User: The target is an acyl-CoA N-acyltransferase from Magnoliopsida.

Target sequence: MATSGAATGSSSPPEGEVPKIVWNERQGRFETEDKKAYLGYVLRQDGKVMDIVHTFVPSSKRGMGLASHLCVAAFNHAESHSLSVIPSCSYVSARDLRVEA

Starting minibinder: QSYIRFIIDFFKYPQEELIRIFREALKRVRKKLSPEGIRFGERAIERAKRDDNAFLYFYLFFQEYPENADILEKAMKEYAKENGLPKIKISQ

Co-folded model of the target and the binder:
Amino acid sequence: MATSGAATGSSSPPEGEVPKIVWNERQGRFETEDKKAYLGYVLRQDGKVMDIVHTFVPSSKRGMGLASHLCVAAFNHAESHSLSVIPSCSYVSARDLRVEA
Amino acid sequence: QSYIRFIIDFFKYPQEELIRIFREALKRVRKKLSPEGIRFGERAIERAKRDDNAFLYFYLFFQEYPENADILEKAMKEYAKENGLPKIKISQ
């Protein structure tokens, strides 16, 4: 019977932990470390407004609240840099919530 | 903006817990909220589950219905405390 000296790699991400989000300034994104989920923005009004234009989370990463974490990273960044945020896709969603009543 | 910091404060909970907190708080304060705000909040819960994005839809609620949002925020904090949920440290 062989006993493997495998590393104690029981470091699968704990449930409920905030995933690490990295700012990719060159591409205008906040993204997971593997770059597979991301939130894209465009700077407007001479760089004073962050316009969040889309969010992508692959189906294999759903159920972890990644889209929420990406949004928080963007809003924290904007607040820290005195930027206003216009969440273009969120604005459309707010209208949909109202009119669907 | 207090709503952003408040929502970030709950980010340490799993998304299902965040949704549960919002839903239970909404039930508790239902009589204090506008009918429009209640409907928006209930659909926000549905969309948060559908799109796996509680931040987006709860933020939209807080932005669209600020008076309802103040009432609901207090209820969400009370619910989390009563159920022994840990206080989330607000970054900065």

Reply: All structures and outcomes discussed here are computed predictions, unverified by measurement.

User: Determine whether predicted binding rises after the binder mutation E64Q.

Reply: No, predicted binding stays flat. In the binder's fourth helix, E64 forms a salt bridge with target R98, and glutamine substitutes a hydrogen bond, so the charge seems dispensable here. The starting sequence remains the working design.

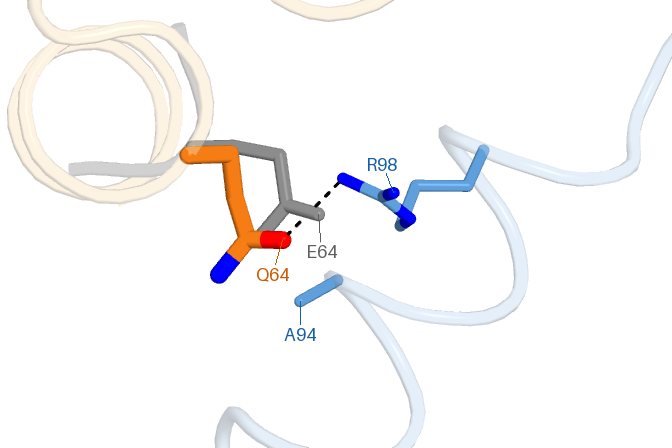
E64Q near target A94 and R98, with the old side chain gray, the new one orange and target residues blue. Dashes in these pictures mark polar contacts in a single prediction; the discussion ignores those that don't recur across predictions.

User: Is predicted binding lost with L60A/Q63Y?

Reply: No, a gain is predicted. Binder L60 touched target A94; the pose shifts and the smaller alanine meets target P87. Tyrosine 63 lies against target I86 and P87, where glutamine had no steady partner. Binder L56 also reaches target I52 and C71, though hydrogen bonds to target S68 disappear. Better nonpolar packing may explain the gain, but neither mutation can be credited alone. Both enter the working design.

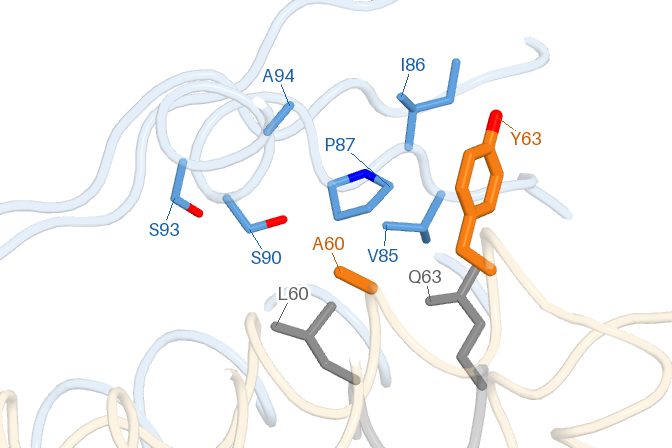
L60A/Q63Y near target I86, P87 and A94.

User: Claim: R39V/A60L is a better predicted binder than the working design. Agree or disagree?

Reply: Disagree; it is predicted to bind worse. Binder position 39 touches target V99 either way. The restored leucine trades target P87 for S90 and A94, while binder L56 loses target I52, C71 and C89. Bulk at 60 may hold the helix away from that patch.

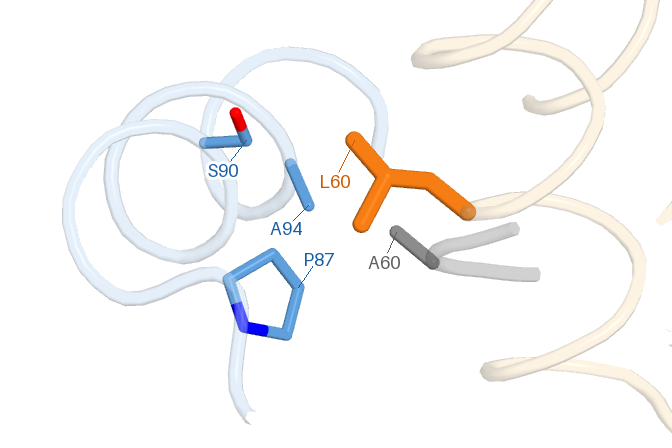
A60L near target P87, S90 and A94.

User: Should L56S/E64V be expected to bind worse than the working design?

Reply: Yes, far worse in the prediction, with no reliable placement on the target. Binder L56 sat against target I52, C71 and C89, and binder E64 hydrogen-bonded to target Y91. Serine offers little nonpolar surface and valine's side chain cannot hydrogen-bond, so either could be responsible.

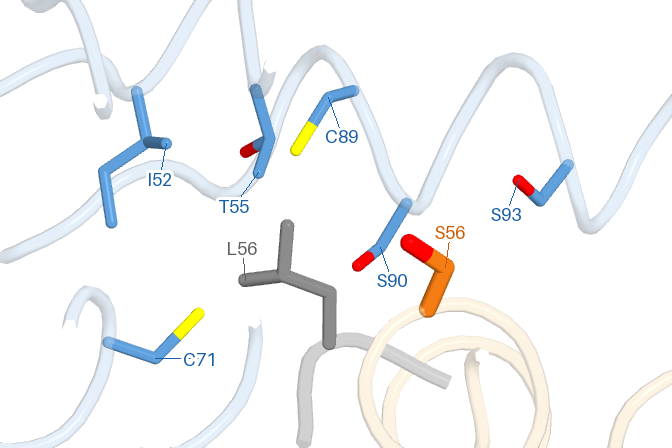
L56S near target I52, C71 and C89.

User: Determine whether modelled binding rises after L56P/Y63D.

Reply: No, modelled binding falls sharply, and the pose is uncertain. The binder gives up both the leucine facing target I52 and the ring covering target I86 and P87. Proline may also distort the helix, while aspartate is a poor match for nonpolar neighbours.

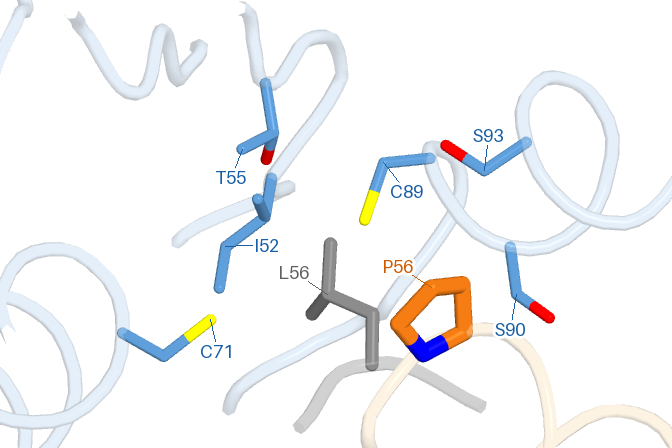
L56P near target I52, C71 and C89.

User: Is predicted binding lost with L56E alone?

Reply: Yes, predicted binding declines steeply, leaving no dependable pose. This isolates binder position 56: putting a charge against target I52, C71 and C89 probably costs too much in lost hydration.

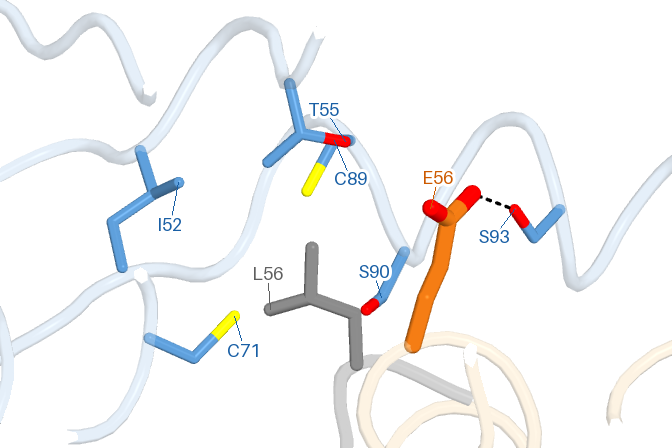
L56E near target I52, C71 and C89.

User: Claim: R5D/R47K improves predicted binding. Agree or disagree?

Reply: Disagree; it is predicted to bind far worse. Binder R5 and R47 formed salt bridges with target E79 and D96, respectively. Aspartate could repel E79, while lysine keeps its charge but has less reach. With no trustworthy pose, their contributions remain unresolved.

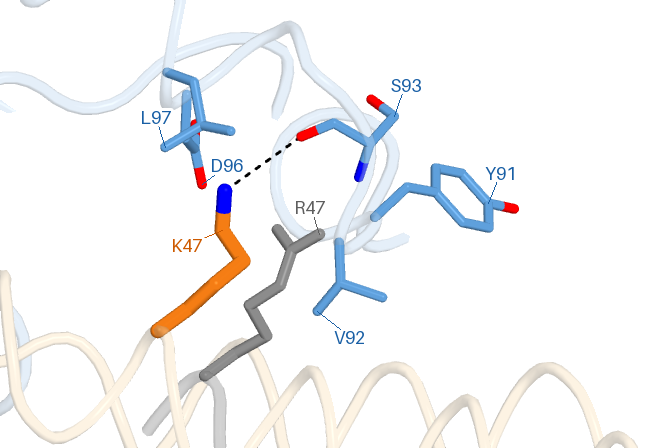
R47K near target D96 and L97.

User: Should we expect Y63S to bind worse than the working design?

Reply: Yes, weaker binding is predicted, with an uncertain pose. Serine is probably too small and polar to replace the ring against target I86 and P87, which supports a role for binder Y63 itself.

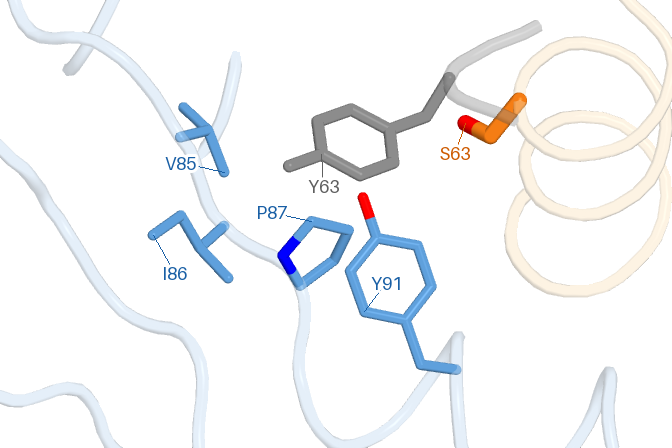
Y63S near target I86 and P87.

User: Determine whether computed binding rises after L56M/Y63S.

Reply: No, computed binding falls, and the binder cannot be placed reliably. Methionine preserves the nonpolar character facing target I52 and C71, but the ring at binder position 63 is gone. Y63S already hurts alone, so this says little about methionine.

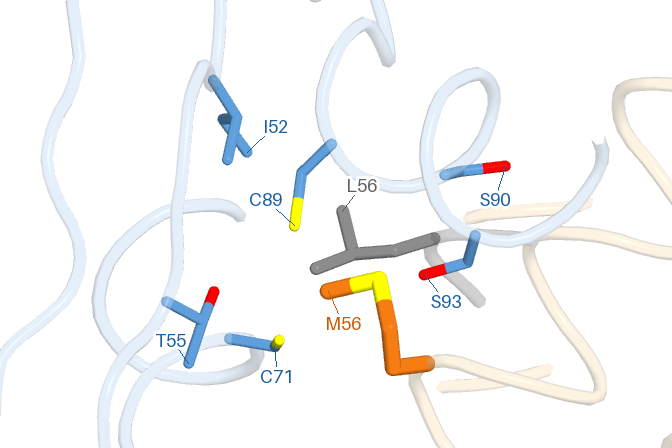
L56M near target I52, C71 and C89.

User: Is predicted binding lost with F40I/D52Q?

Reply: Yes, predicted binding declines. Binder position 40 still meets target L97, and binder loop position 52 goes from grazing target G63 and M64 to grazing G63 and S68. These local changes explain little, but the pose shifts and binder L56 loses target I52, which may matter more.

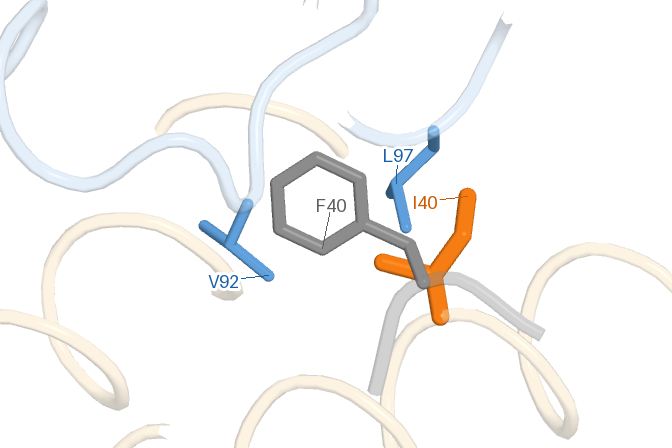
F40I near target V92 and L97.

User: Claim: E17I/Y63S is a better predicted binder. Agree or disagree?

Reply: Disagree; it is modelled as far worse, with no settled pose. The ring against target I86 and P87 is again missing. Binder E17, in the second helix, had no steady target partner, so contacts don't explain the drop beyond Y63S alone.

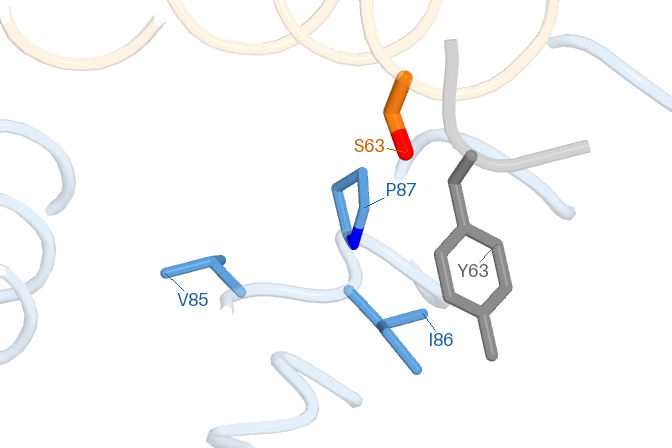
Y63S near target V85, I86 and P87.

User: Should R47K/Y63S be expected to bind worse than the working design?

Reply: Yes, much weaker binding is predicted, and its placement is unclear. The loss exceeds that of Y63S alone, suggesting that lysine imperfectly replaces binder R47, which here pairs with target D96.

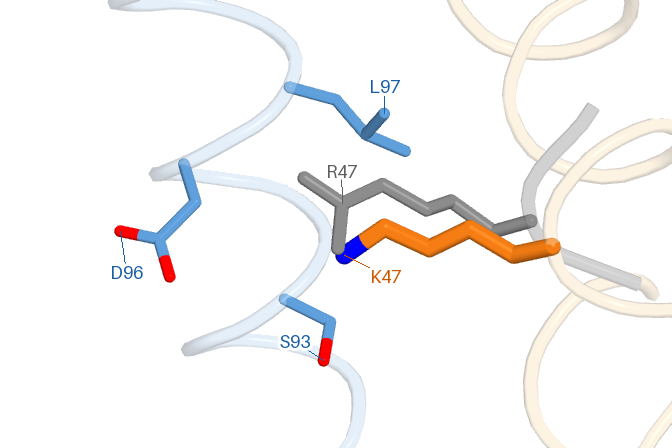
R47K near target S93, D96 and L97.

User: Determine whether predicted binding rises after Y59L.

Reply: No, it stays about level in the prediction. Leucine retains target F75 and P87 and adds S90, but loses tyrosine's packing and hydrogen bond at target V85. As the pose shifts, binder F11 gains target C71, while binder L56 loses target I52 and C71. Gains and losses may cancel; Y59 stays.

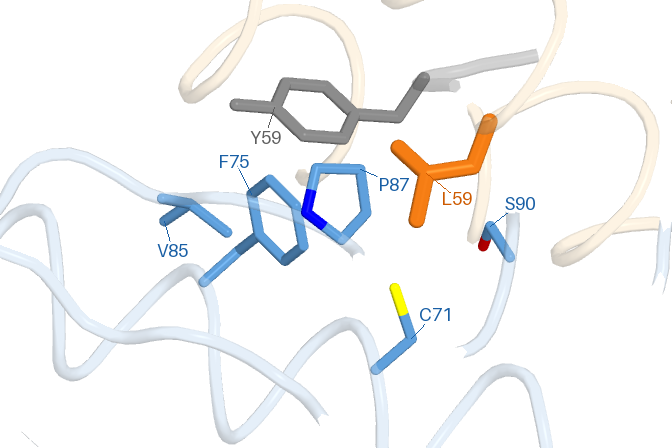
Y59L near target F75, V85, P87 and S90.

User: Is modelled binding lost with Y59K?

Reply: Yes, modelled binding drops heavily, and no credible pose emerges. Since leucine is tolerated, losing the hydrogen bond to target V85's backbone seems insufficient as a cause. Charge beside target F75 and P87 is the likelier problem.

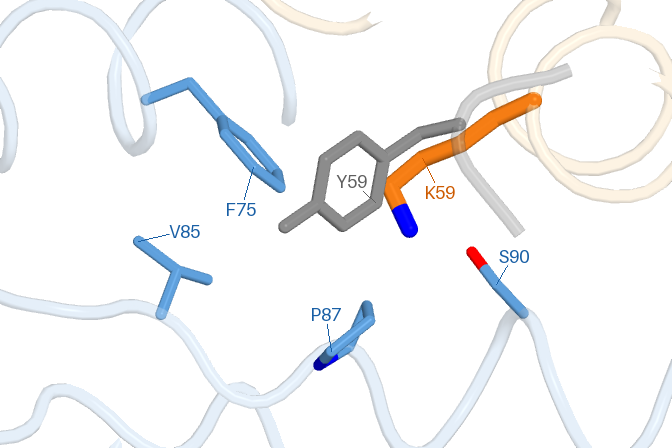
Y59K near target F75, V85 and P87.

User: Claim: Q15E/L56M improves predicted binding. Agree or disagree?

Reply: Agree, it is predicted to bind better. Methionine keeps target I52 and C71, trades C89 for F75, P87 and S90, and makes a backbone hydrogen bond with S90. Binder Q15's hydrogen bond to target S68 becomes a glancing contact from glutamate. The longer, flexible methionine plausibly fits the patch better, though its effect isn't isolated. Both mutations join the working design.

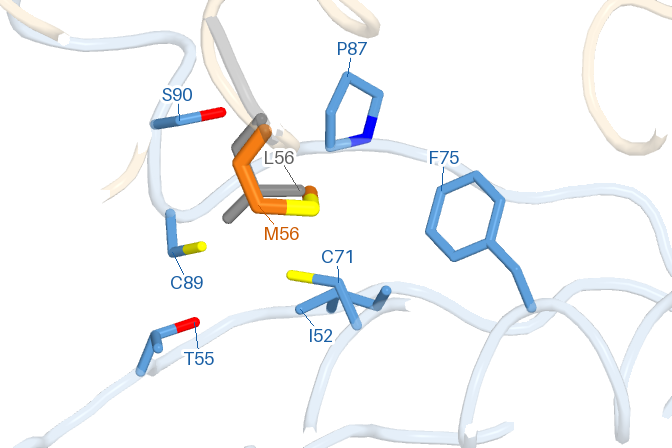
L56M near target I52, C71, F75, P87 and S90.

User: Should we expect R43V/A60L to bind worse than this working design?

Reply: Yes, far worse by prediction, without a reliable pose. Binder R43 only brushed target A94, whereas binder A60 rested against target P87. Both mutants restoring L60 fare worse, suggesting limited room, although each carries another mutation.

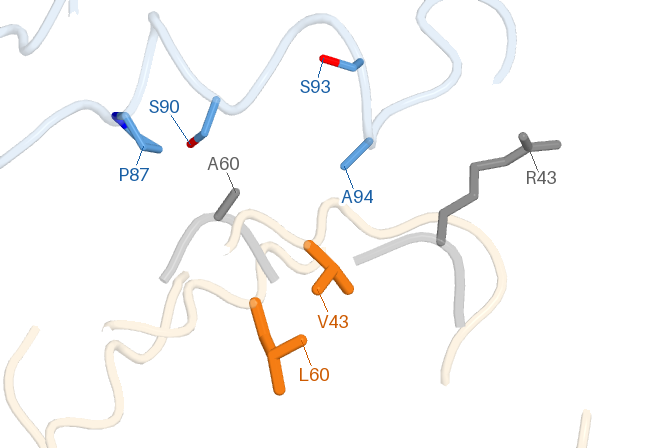
R43V/A60L laid onto the earlier design's pose, near target P87, S90 and A94.

User: Determine whether computed binding rises after F55P.

Reply: Yes, computed binding rises. Phenylalanine touched target C71, V72 and F75; proline touches S68, C71 and V72. Binder F11 gains target V72 and binder E15 hydrogen-bonds to target S68, although binder M56 loses target F75. Proline is often tolerated near a helix's start, as here, and its compact ring may let neighbours settle closer. F55P is carried forward.

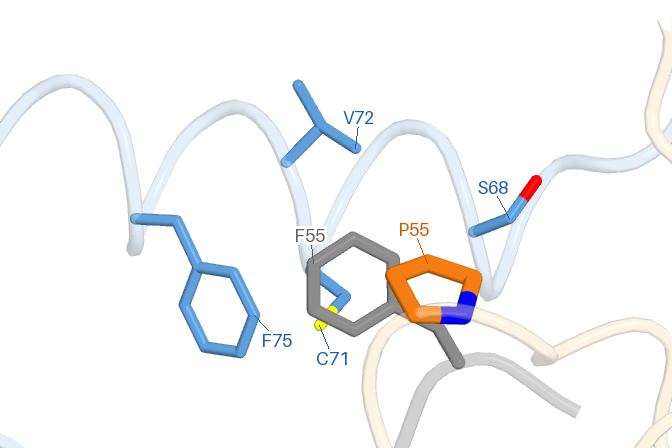
F55P near target S68, C71, V72 and F75.

User: Is predicted binding lost with R47K/R50K?

Reply: Yes, predicted binding declines. Binder R47 now only skims target A94, and neither binder R50 nor the lysines have steady partners, so the effect seems indirect. The pose shifts: binder D52 gains a salt bridge to target R62, but binder E15 loses its hydrogen bond to target S68, and binder N53 and P55 leave target A67 and V72, respectively.

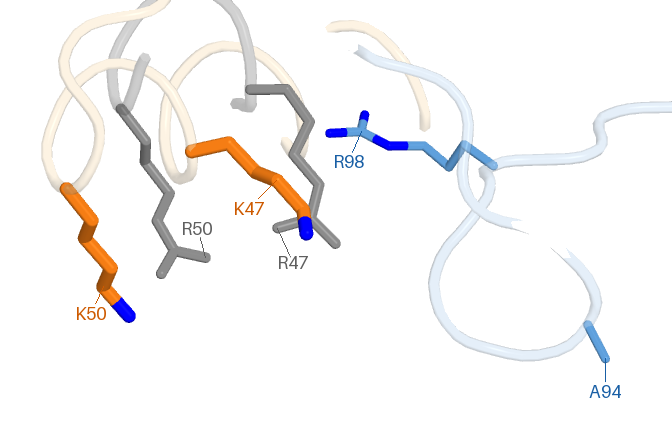
R47K/R50K near target A94 and R98.

User: Claim: I4M is a better predicted binder than the working design. Agree or disagree?

Reply: Disagree; the prediction is about equal. In the binder's first helix, methionine keeps isoleucine's contacts with target F75, E79 and V85 and adds A78. Either nonpolar side chain seems adequate, and I4 stays.

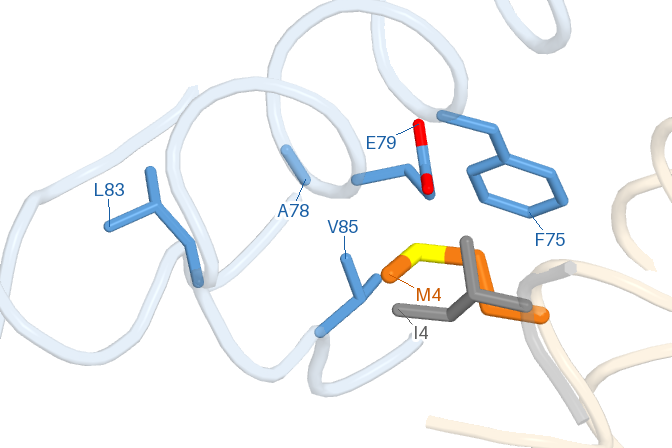
I4M near target F75, A78, E79 and V85.

User: Which design is best overall?

Reply: The one carrying Q15E/F55P/L56M/L60A/Q63Y, which has a confidently modelled interface and is predicted to bind far better than the start.

Final sequence: QSYIRFIIDFFKYPEEELIRIFREALKRVRKKLSPEGIRFGERAIERAKRDDNAPMYFYAFFYEYPENADILEKAMKEYAKENGLPKIKISQ

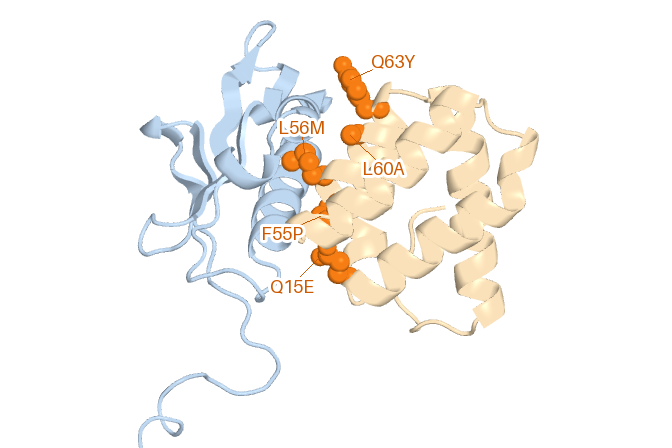
The final complex, with the target pale blue, the binder pale orange and side chains that differ from the start as orange spheres.

User: What does this target want from a binder?

Reply: The predictions favor a closely fitted, nonpolar face on the binder's fourth helix. That means compact P55 against target S68, C71 and V72; flexible M56 against target I52, C71, P87 and C89; tyrosine or leucine at 59 against target F75 and P87; probably a small residue at 60; and aromatic Y63 over target I86 and P87.

Around this core, binder I4, I7 and I8 cover target F75, binder F11 meets target V72, and binder E15 and E64 hydrogen-bond to target S68 and Y91, respectively.

The predictions argue against glutamate at binder position 56, lysine at 59 and serine at 63. Less certainly, because those mutations come in pairs, they also discourage serine or proline at 56, restoring leucine at 60 and replacing R47 with lysine.